# A nanobody against the strands of archease

The starting design was a nanobody lying across strands of its target, the protein archease, and touching them with its framework and all three binding loops, CDR1 to CDR3.

Target sequence: MMPAFETFEHGADVGVRGFGNTLEEAFANGAKAMFSVMVDIERVEAKDTFEIECSSYDLETLFVEWLNRLLTLAGTERVVFSEFRVHIKDYNLKALALGERFDPKRHEPSVEVKGATYSMLKVEKKNHQFMAQCVVDV

Starting nanobody: EVQLVESGGGLVQPGRSLTLSCAASGSTSDDSLEGWYRQAPGKQRELVAAIWYDEKAYADSVKGRFTISRDNAKNSIYLQMNSLRPEDTALYYCARTEDLDDFKRYWGQGTQVTVSS

Here is the predicted structure of the unmutated complex.
């Protein structure tokens, strides 16, 4: 059984990987992997919604832009996210992120993610399943 | 300018059901973010349910009991609330976020739901 997302070691940094039956699911689960590095994502409640839009010139660079846009939004709004809905048409992404204001006592923070990188970047479809991954800089 | 009008609130006993309606001025599209929020006395306004394209999202406390729906022809959204509990007592607001207005969120005036014996 394939997990929704996972993390992997990459030197002093961390790799994140999302899986799905659709490209959109894999992107959503890649974001979930990234936030699971920073907080205990099971303690994050869906108390508000936030919209994201971004574009790029291929799916792999779109994935990096997606993750970095989420980090910017989370920092600007002082929130953490636990759920995502993603819609992709061509290389344009619209998404809904669900979460709440960051509470360092309840969310059990771990490491800060400084940015998503192009290292180990891959978006692929294999055996009717999508996967999106890259290394995030911690 | 978007105007939103909620209706359908009231006093009901625990375990019963209630349907909230929200009529909006202007047209909607599938990419509009619409939803229901609630505010109990002394608490912050919180998400109850959201609808966006074909996607629906629910607060953990209402999953399995509440259902959001949208009727674009009537420019309306609905909240079906089943198995109501005293903890669901709150002022319920509908909301719509307009992409063209820099994601400005518009709110109705609210409809009171009270769940009590």

All structures and binding effects here were predicted by a model, and none was observed in an experiment. Numbering is sequential along each chain, and residues are the nanobody's unless marked as the target's.

In CDR2, Trp52 rested against target Arg85, His87, Lys94, Ala95 and Leu96. Framework Leu47 paired backbones with target Lys47, while Tyr37 and CDR3's Arg105 engaged target Asp48 and Thr49. Like charges met where Asp60 approached target Glu83 and Asp99 approached target Glu53.

## The loops across the target's strands

Candidate 1 combined p.Leu33Ile, p.Tyr53Phe and p.Asp99Leu and was far less likely to bind, by the model, than the starting design, which stayed the reference. Leu33 had touched target Glu51 and Leu96, and Tyr53 target His87. Although Asp99's unfavorable charge was gone, no reliable pose emerged to explain the loss.

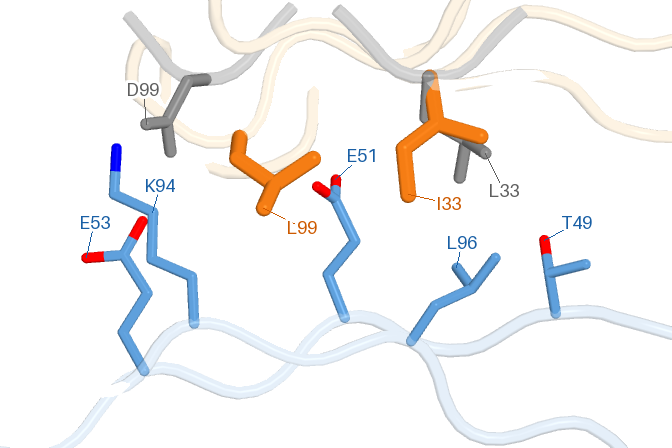
Swaps p.Leu33Ile and p.Asp99Leu are overlaid on the reference pose, with old side chains gray, new ones orange, and target residues, including Glu51, Glu53 and Leu96, blue. Each close-up shows one of several predicted models, with close polar atoms joined by dashes; a bond that most other predictions lack is treated as absent in the text.

With p.Lys56Trp, p.Ala57Gln and p.Thr97Asp, candidate 2 was also predicted far less likely to bind. The nanobody shifted: Gln57 met target Arg85 and Leu96, and Asp97 formed a salt bridge with target Lys94. These gains apparently could not offset losing Leu33's packing and the hydrogen bond from position 56's backbone to target Arg85.

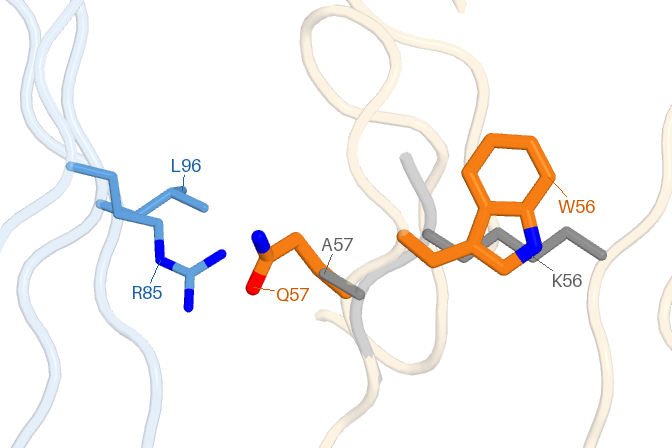
Swaps p.Ala57Gln and p.Lys56Trp appear in the new pose with target Arg85 and Leu96.

Candidate 3, p.Thr97Arg alone, left the modelled likelihood of binding about unchanged. Threonine had only grazed target Glu51, whereas arginine formed a salt bridge with it and reached target Phe50 and the backbone of target Thr49. However, the pose moved and Trp52 lost target Arg85, suggesting a trade of old contacts for new.

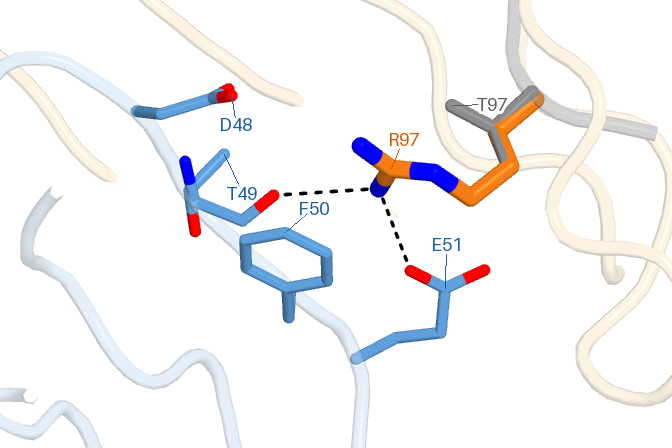
Swap p.Thr97Arg appears in the new pose with target Thr49, Phe50 and Glu51.

The model judged candidate 4, carrying p.Tyr53Ser, p.Ala57Arg and p.Thr97Tyr, far less likely to bind. Serine removed the ring lying on target His87, and arginine put bulk where alanine had met target Leu98. Either might have hurt, but there was no dependable pose to check.

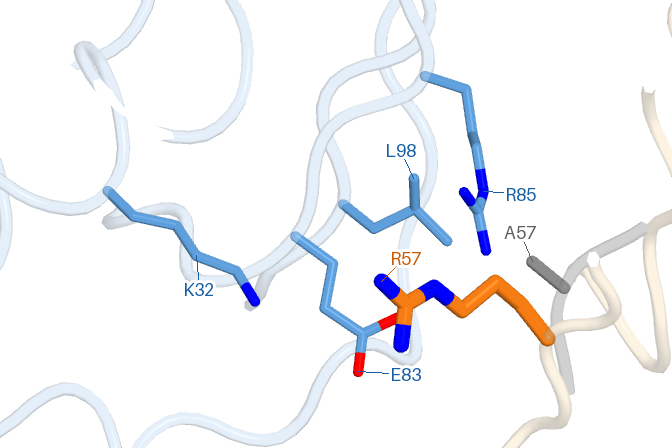
Swap p.Ala57Arg is shown with target Glu83, Arg85 and Leu98.

Candidate 5 made one swap, p.Trp52Glu, and binding became far less likely in the model. No trustworthy pose remained. Tryptophan's broad ring system had covered the target patch around His87 and Leu96, and a smaller, charged glutamate probably could not replace that packing, even with basic target residues nearby.

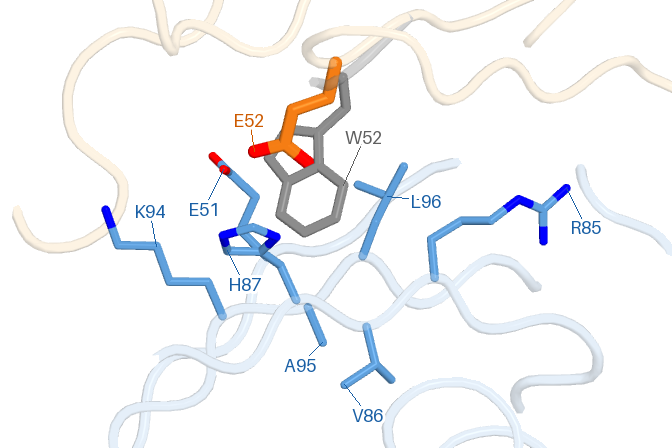
Swap p.Trp52Glu is overlaid on the reference pose near target Arg85, His87, Lys94 and Leu96.

Candidate 6 joined p.Leu33Arg, p.Trp52Glu and p.Asp99His and was likewise far less likely to bind, by the model. It could not be placed with confidence. Since p.Trp52Glu alone had caused a large loss, this revealed little about putting a charge beside target Leu96 or removing one near target Glu53.

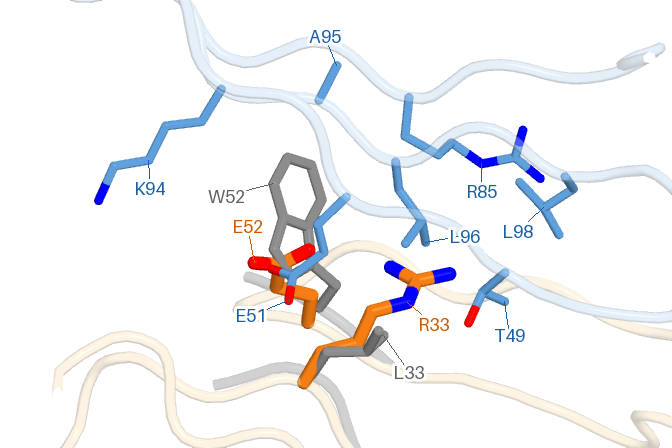
Swaps p.Trp52Glu and p.Leu33Arg are overlaid on the reference pose near target Glu51, Arg85 and Leu96.

## CDR3 at the acidic strand, CDR2 beside target Arg85

Candidate 7 introduced p.Asp31Glu, p.Leu100Phe and p.Phe103Arg and was more likely to bind, by the model, becoming the reference. Leu100 had made no lasting contact, but Phe100 lay against target Glu51, Ile52, Lys94 and Ala95. Position 103 gave up its packing on target Glu51 and Glu53, and Glu31 held no stable contact. Elsewhere, Arg105 gained a salt bridge with target Glu51, and Asp99 no longer sat close to target Glu53. No single swap could be credited.

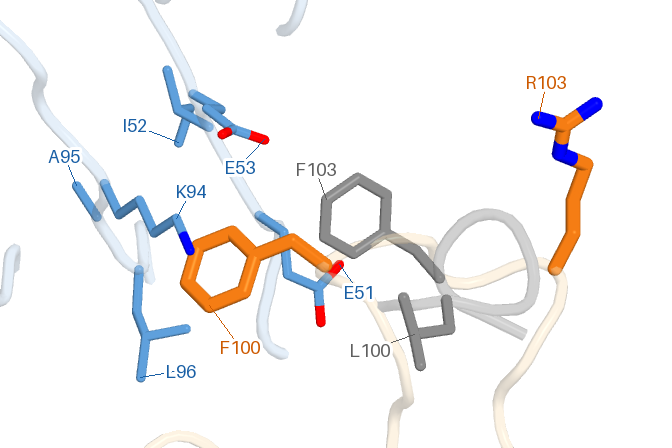
Swaps p.Leu100Phe and p.Phe103Arg appear in the new pose with target Glu51, Ile52, Glu53 and Lys94.

For candidate 8, p.Phe100Ser with p.Asp102Glu, predicted binding was about as likely as for the reference, which was kept. Serine lost the ring's contacts, while Glu102 avoided the repulsion between Asp102 and target Glu51. Perhaps the effects cancelled, or Phe100 mattered less than its contacts suggested.

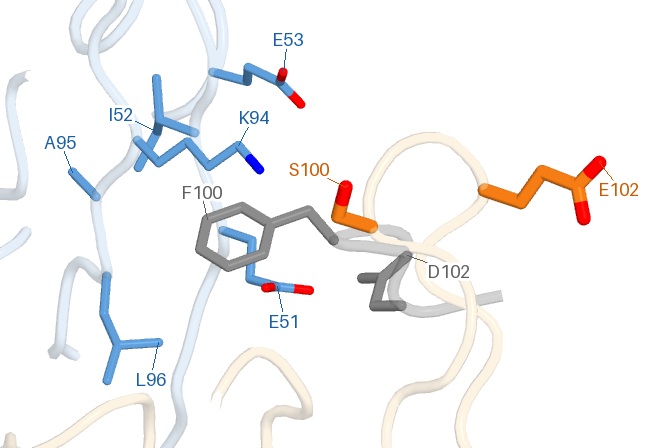
Swaps p.Phe100Ser and p.Asp102Glu are shown with target Glu51, Ile52 and Lys94.

Together, p.Lys56Glu, p.Phe100His and p.Arg105Asn made candidate 9 less likely to bind in the model. Glu56 kept the backbone hydrogen bond, and His100 touched target Glu51 and Glu53. Asn105, shorter and neutral, lost arginine's salt bridges to target Asp48 and Glu51 and its hydrogen bonds to target Thr49, a plausible cause of the decline.

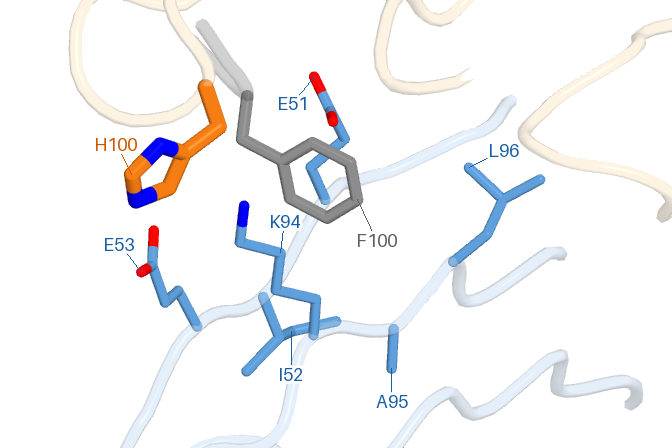
Swap p.Phe100His is shown with target Glu51, Ile52 and Glu53.

Candidate 10 paired p.Glu55Arg with p.Phe100Ala, and the model found it far less likely to bind. Its placement was uncertain. Glu55 had formed a salt bridge with target Arg85, so arginine there would face a like charge. Because a small residue at position 100 had been tolerated in candidate 8, this reversal was the likelier cause.

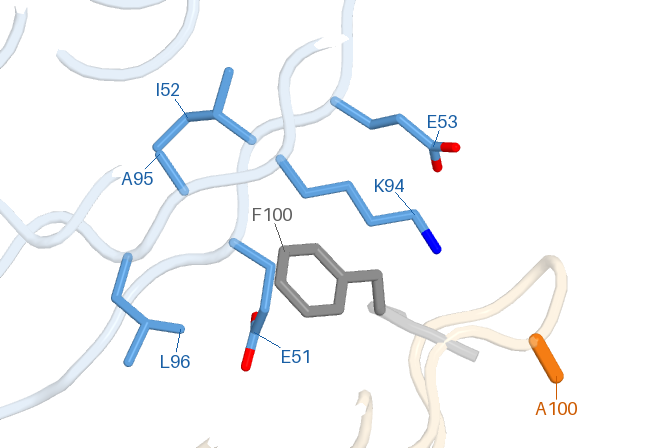
Swap p.Phe100Ala is overlaid on the reference pose near target Glu51, Ile52 and Lys94.

Carrying p.Trp52Ile and p.Lys56Trp, candidate 11 was computed to be far less likely to bind. It had no convincing pose. Isoleucine, though hydrophobic, may have been too small to span target Arg85, His87 and Leu96, but the bulky Trp56 could also have contributed.

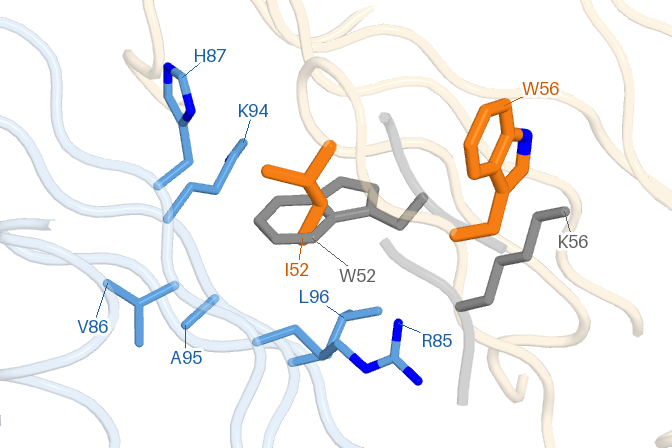
Swaps p.Trp52Ile and p.Lys56Trp are shown with target Arg85, His87 and Leu96.

Candidate 12, p.Asp101Leu alone, was more likely to bind according to the model and became the reference. Asp101 had lacked a stable contact, and leucine merely brushed target Glu53. Around it, Arg103 gained a salt bridge with target Glu77, Thr97 and Arg103 settled against target Glu51, and Asp102's repulsion disappeared, although Phe100 lost some packing. Removing a negative charge probably let CDR3 sit better on this acidic surface.

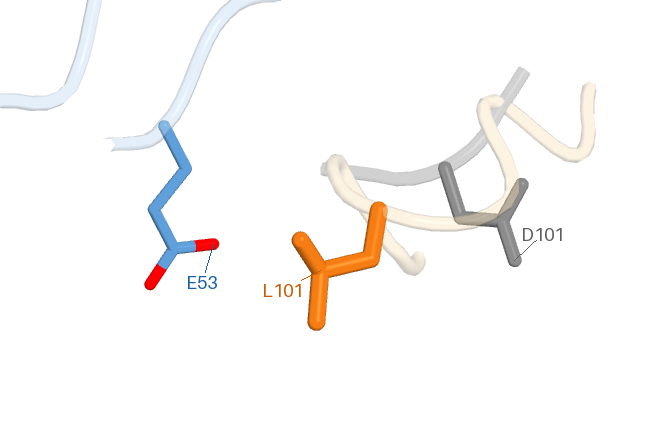
Swap p.Asp101Leu appears in the new pose with target Glu53.

## Around target Glu51 and along CDR2

Candidate 13 brought p.Ala50Asn, p.Thr97Tyr and p.Arg105Gln, making binding far less likely by the model. No pose was reliable. Glutamine removed the charge that had paired with target Asp48 and Glu51, while the larger Asn50 and Tyr97 may have crowded target Thr49 and Glu51.

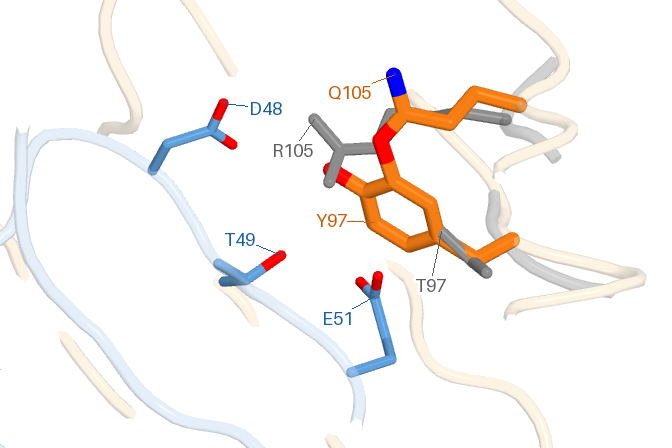
Swaps p.Arg105Gln and p.Thr97Tyr are overlaid on the reference pose near target Asp48, Thr49 and Glu51.

With p.Leu33Val and p.Lys56Thr, candidate 14 was predicted more likely to bind and took over as the reference. Val33 still touched target Leu96 but released target Glu51, which gained a hydrogen bond from Thr97. Thr56 preserved the backbone bond to target Arg85, although Glu55's salt bridge disappeared. The shorter valine may have made room around target Glu51, but neither swap was tested alone.

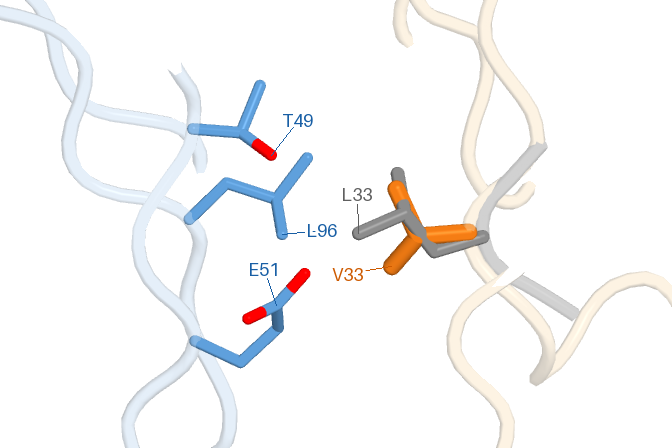
Swap p.Leu33Val is shown with target Thr49, Glu51 and Leu96.

Candidate 15 combined p.Glu55Ser, p.Thr97Arg and p.Lys104Glu and was far less likely to bind, by the model. Ser55 stayed against target Arg85. Arg97 traded threonine's hydrogen bond to target Glu51 for a salt bridge and bonded to the backbone of target Thr49, a contact Arg105 lost. Position 104 had no lasting contact before or after.

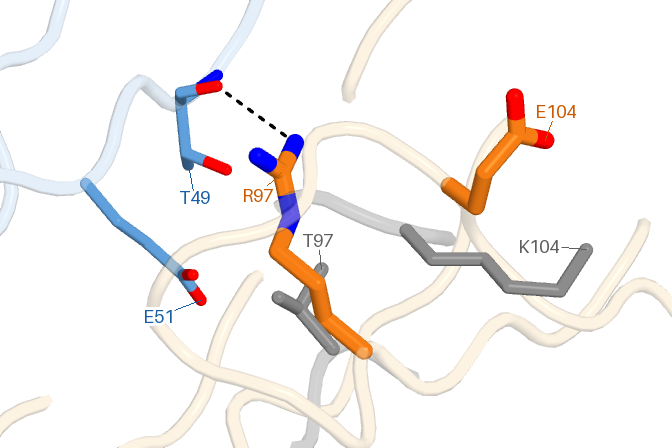
Swaps p.Thr97Arg and p.Lys104Glu are shown with target Thr49 and Glu51.

The model rated candidate 16, p.Glu55Ser with p.Thr97Arg, less likely to bind than the reference. Arg97 again paired with target Glu51, while Arg103 and Arg105 lost contacts there, suggesting competition among the arginines. The drop was milder than candidate 15's, implying that p.Lys104Glu had added harm, perhaps by making CDR3 more negative.

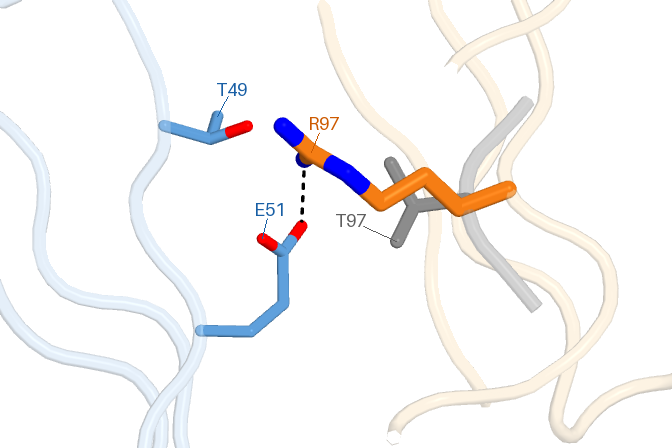
Swap p.Thr97Arg is shown with target Thr49 and Glu51.

Candidate 17, p.Tyr53Leu with p.Thr97Arg, was also modelled as less likely to bind. Leucine retained the contact with target His87. Arg97 bridged to target Glu51, but Arg105 lost its hydrogen bonds to target Thr49. Arginine at position 97 had been neutral in the starting design, so any cost apparently depended on its surroundings.

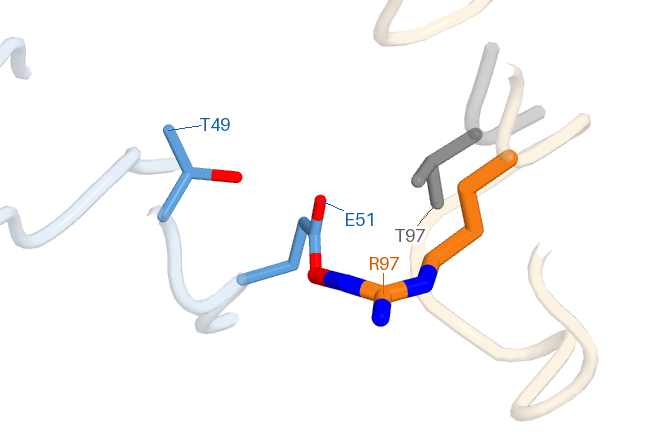
Swap p.Thr97Arg is drawn beside target Thr49 and Glu51.

In candidate 18, p.Glu34Met and p.Glu55Ser left the predicted likelihood of binding essentially level, and the reference stood. Position 34 made no stable contact either way, and serine touched target Arg85 as glutamate had. This tolerance pointed to Arg97 as the probable burden in candidate 16.

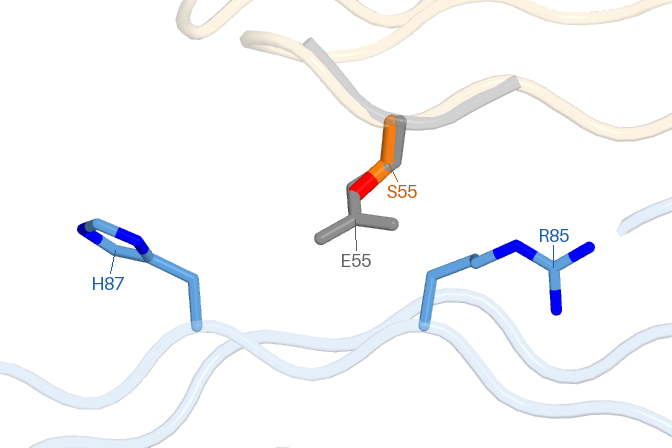
Swap p.Glu55Ser is shown with target Arg85 and His87.

## The whole interface

Candidate 14 was the best overall, with a confidently predicted interface, and was far more likely to bind than the start, by the model. It carried p.Asp31Glu, p.Leu33Val, p.Lys56Thr, p.Leu100Phe, p.Asp101Leu and p.Phe103Arg.

Final nanobody: EVQLVESGGGLVQPGRSLTLSCAASGSTSDESVEGWYRQAPGKQRELVAAIWYDETAYADSVKGRFTISRDNAKNSIYLQMNSLRPEDTALYYCARTEDFLDRKRYWGQGTQVTVSS

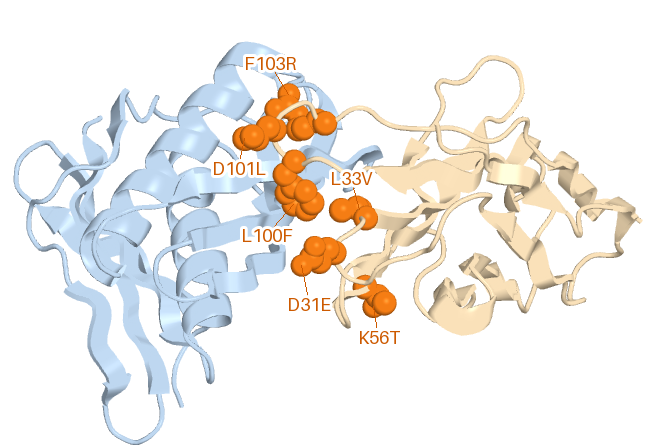
The final complex shows the target in pale blue, the nanobody in pale orange, and side chains changed from the start as orange spheres.

The predictions favored a broad aromatic at position 52, covering the target patch around His87 and Leu96, and arginine at 105, reaching target Asp48, Thr49 and Glu51. Framework Tyr37, Leu47 and Lys63 also made contacts but were never varied. The favored design had compact Val33 and Thr97, a backbone hydrogen bond from Thr56, and a less acidic CDR3 containing Leu101 and Arg103. Phe100 added packing without appearing indispensable.

The predictions argued against glutamate at position 52 and a negative charge at 104. Less directly, since these swaps came in combinations, they also disfavored losing Arg105, placing tryptophan at 56, facing target Arg85 with arginine at 55, and adding arginine at 97 once other arginines already engaged target Glu51.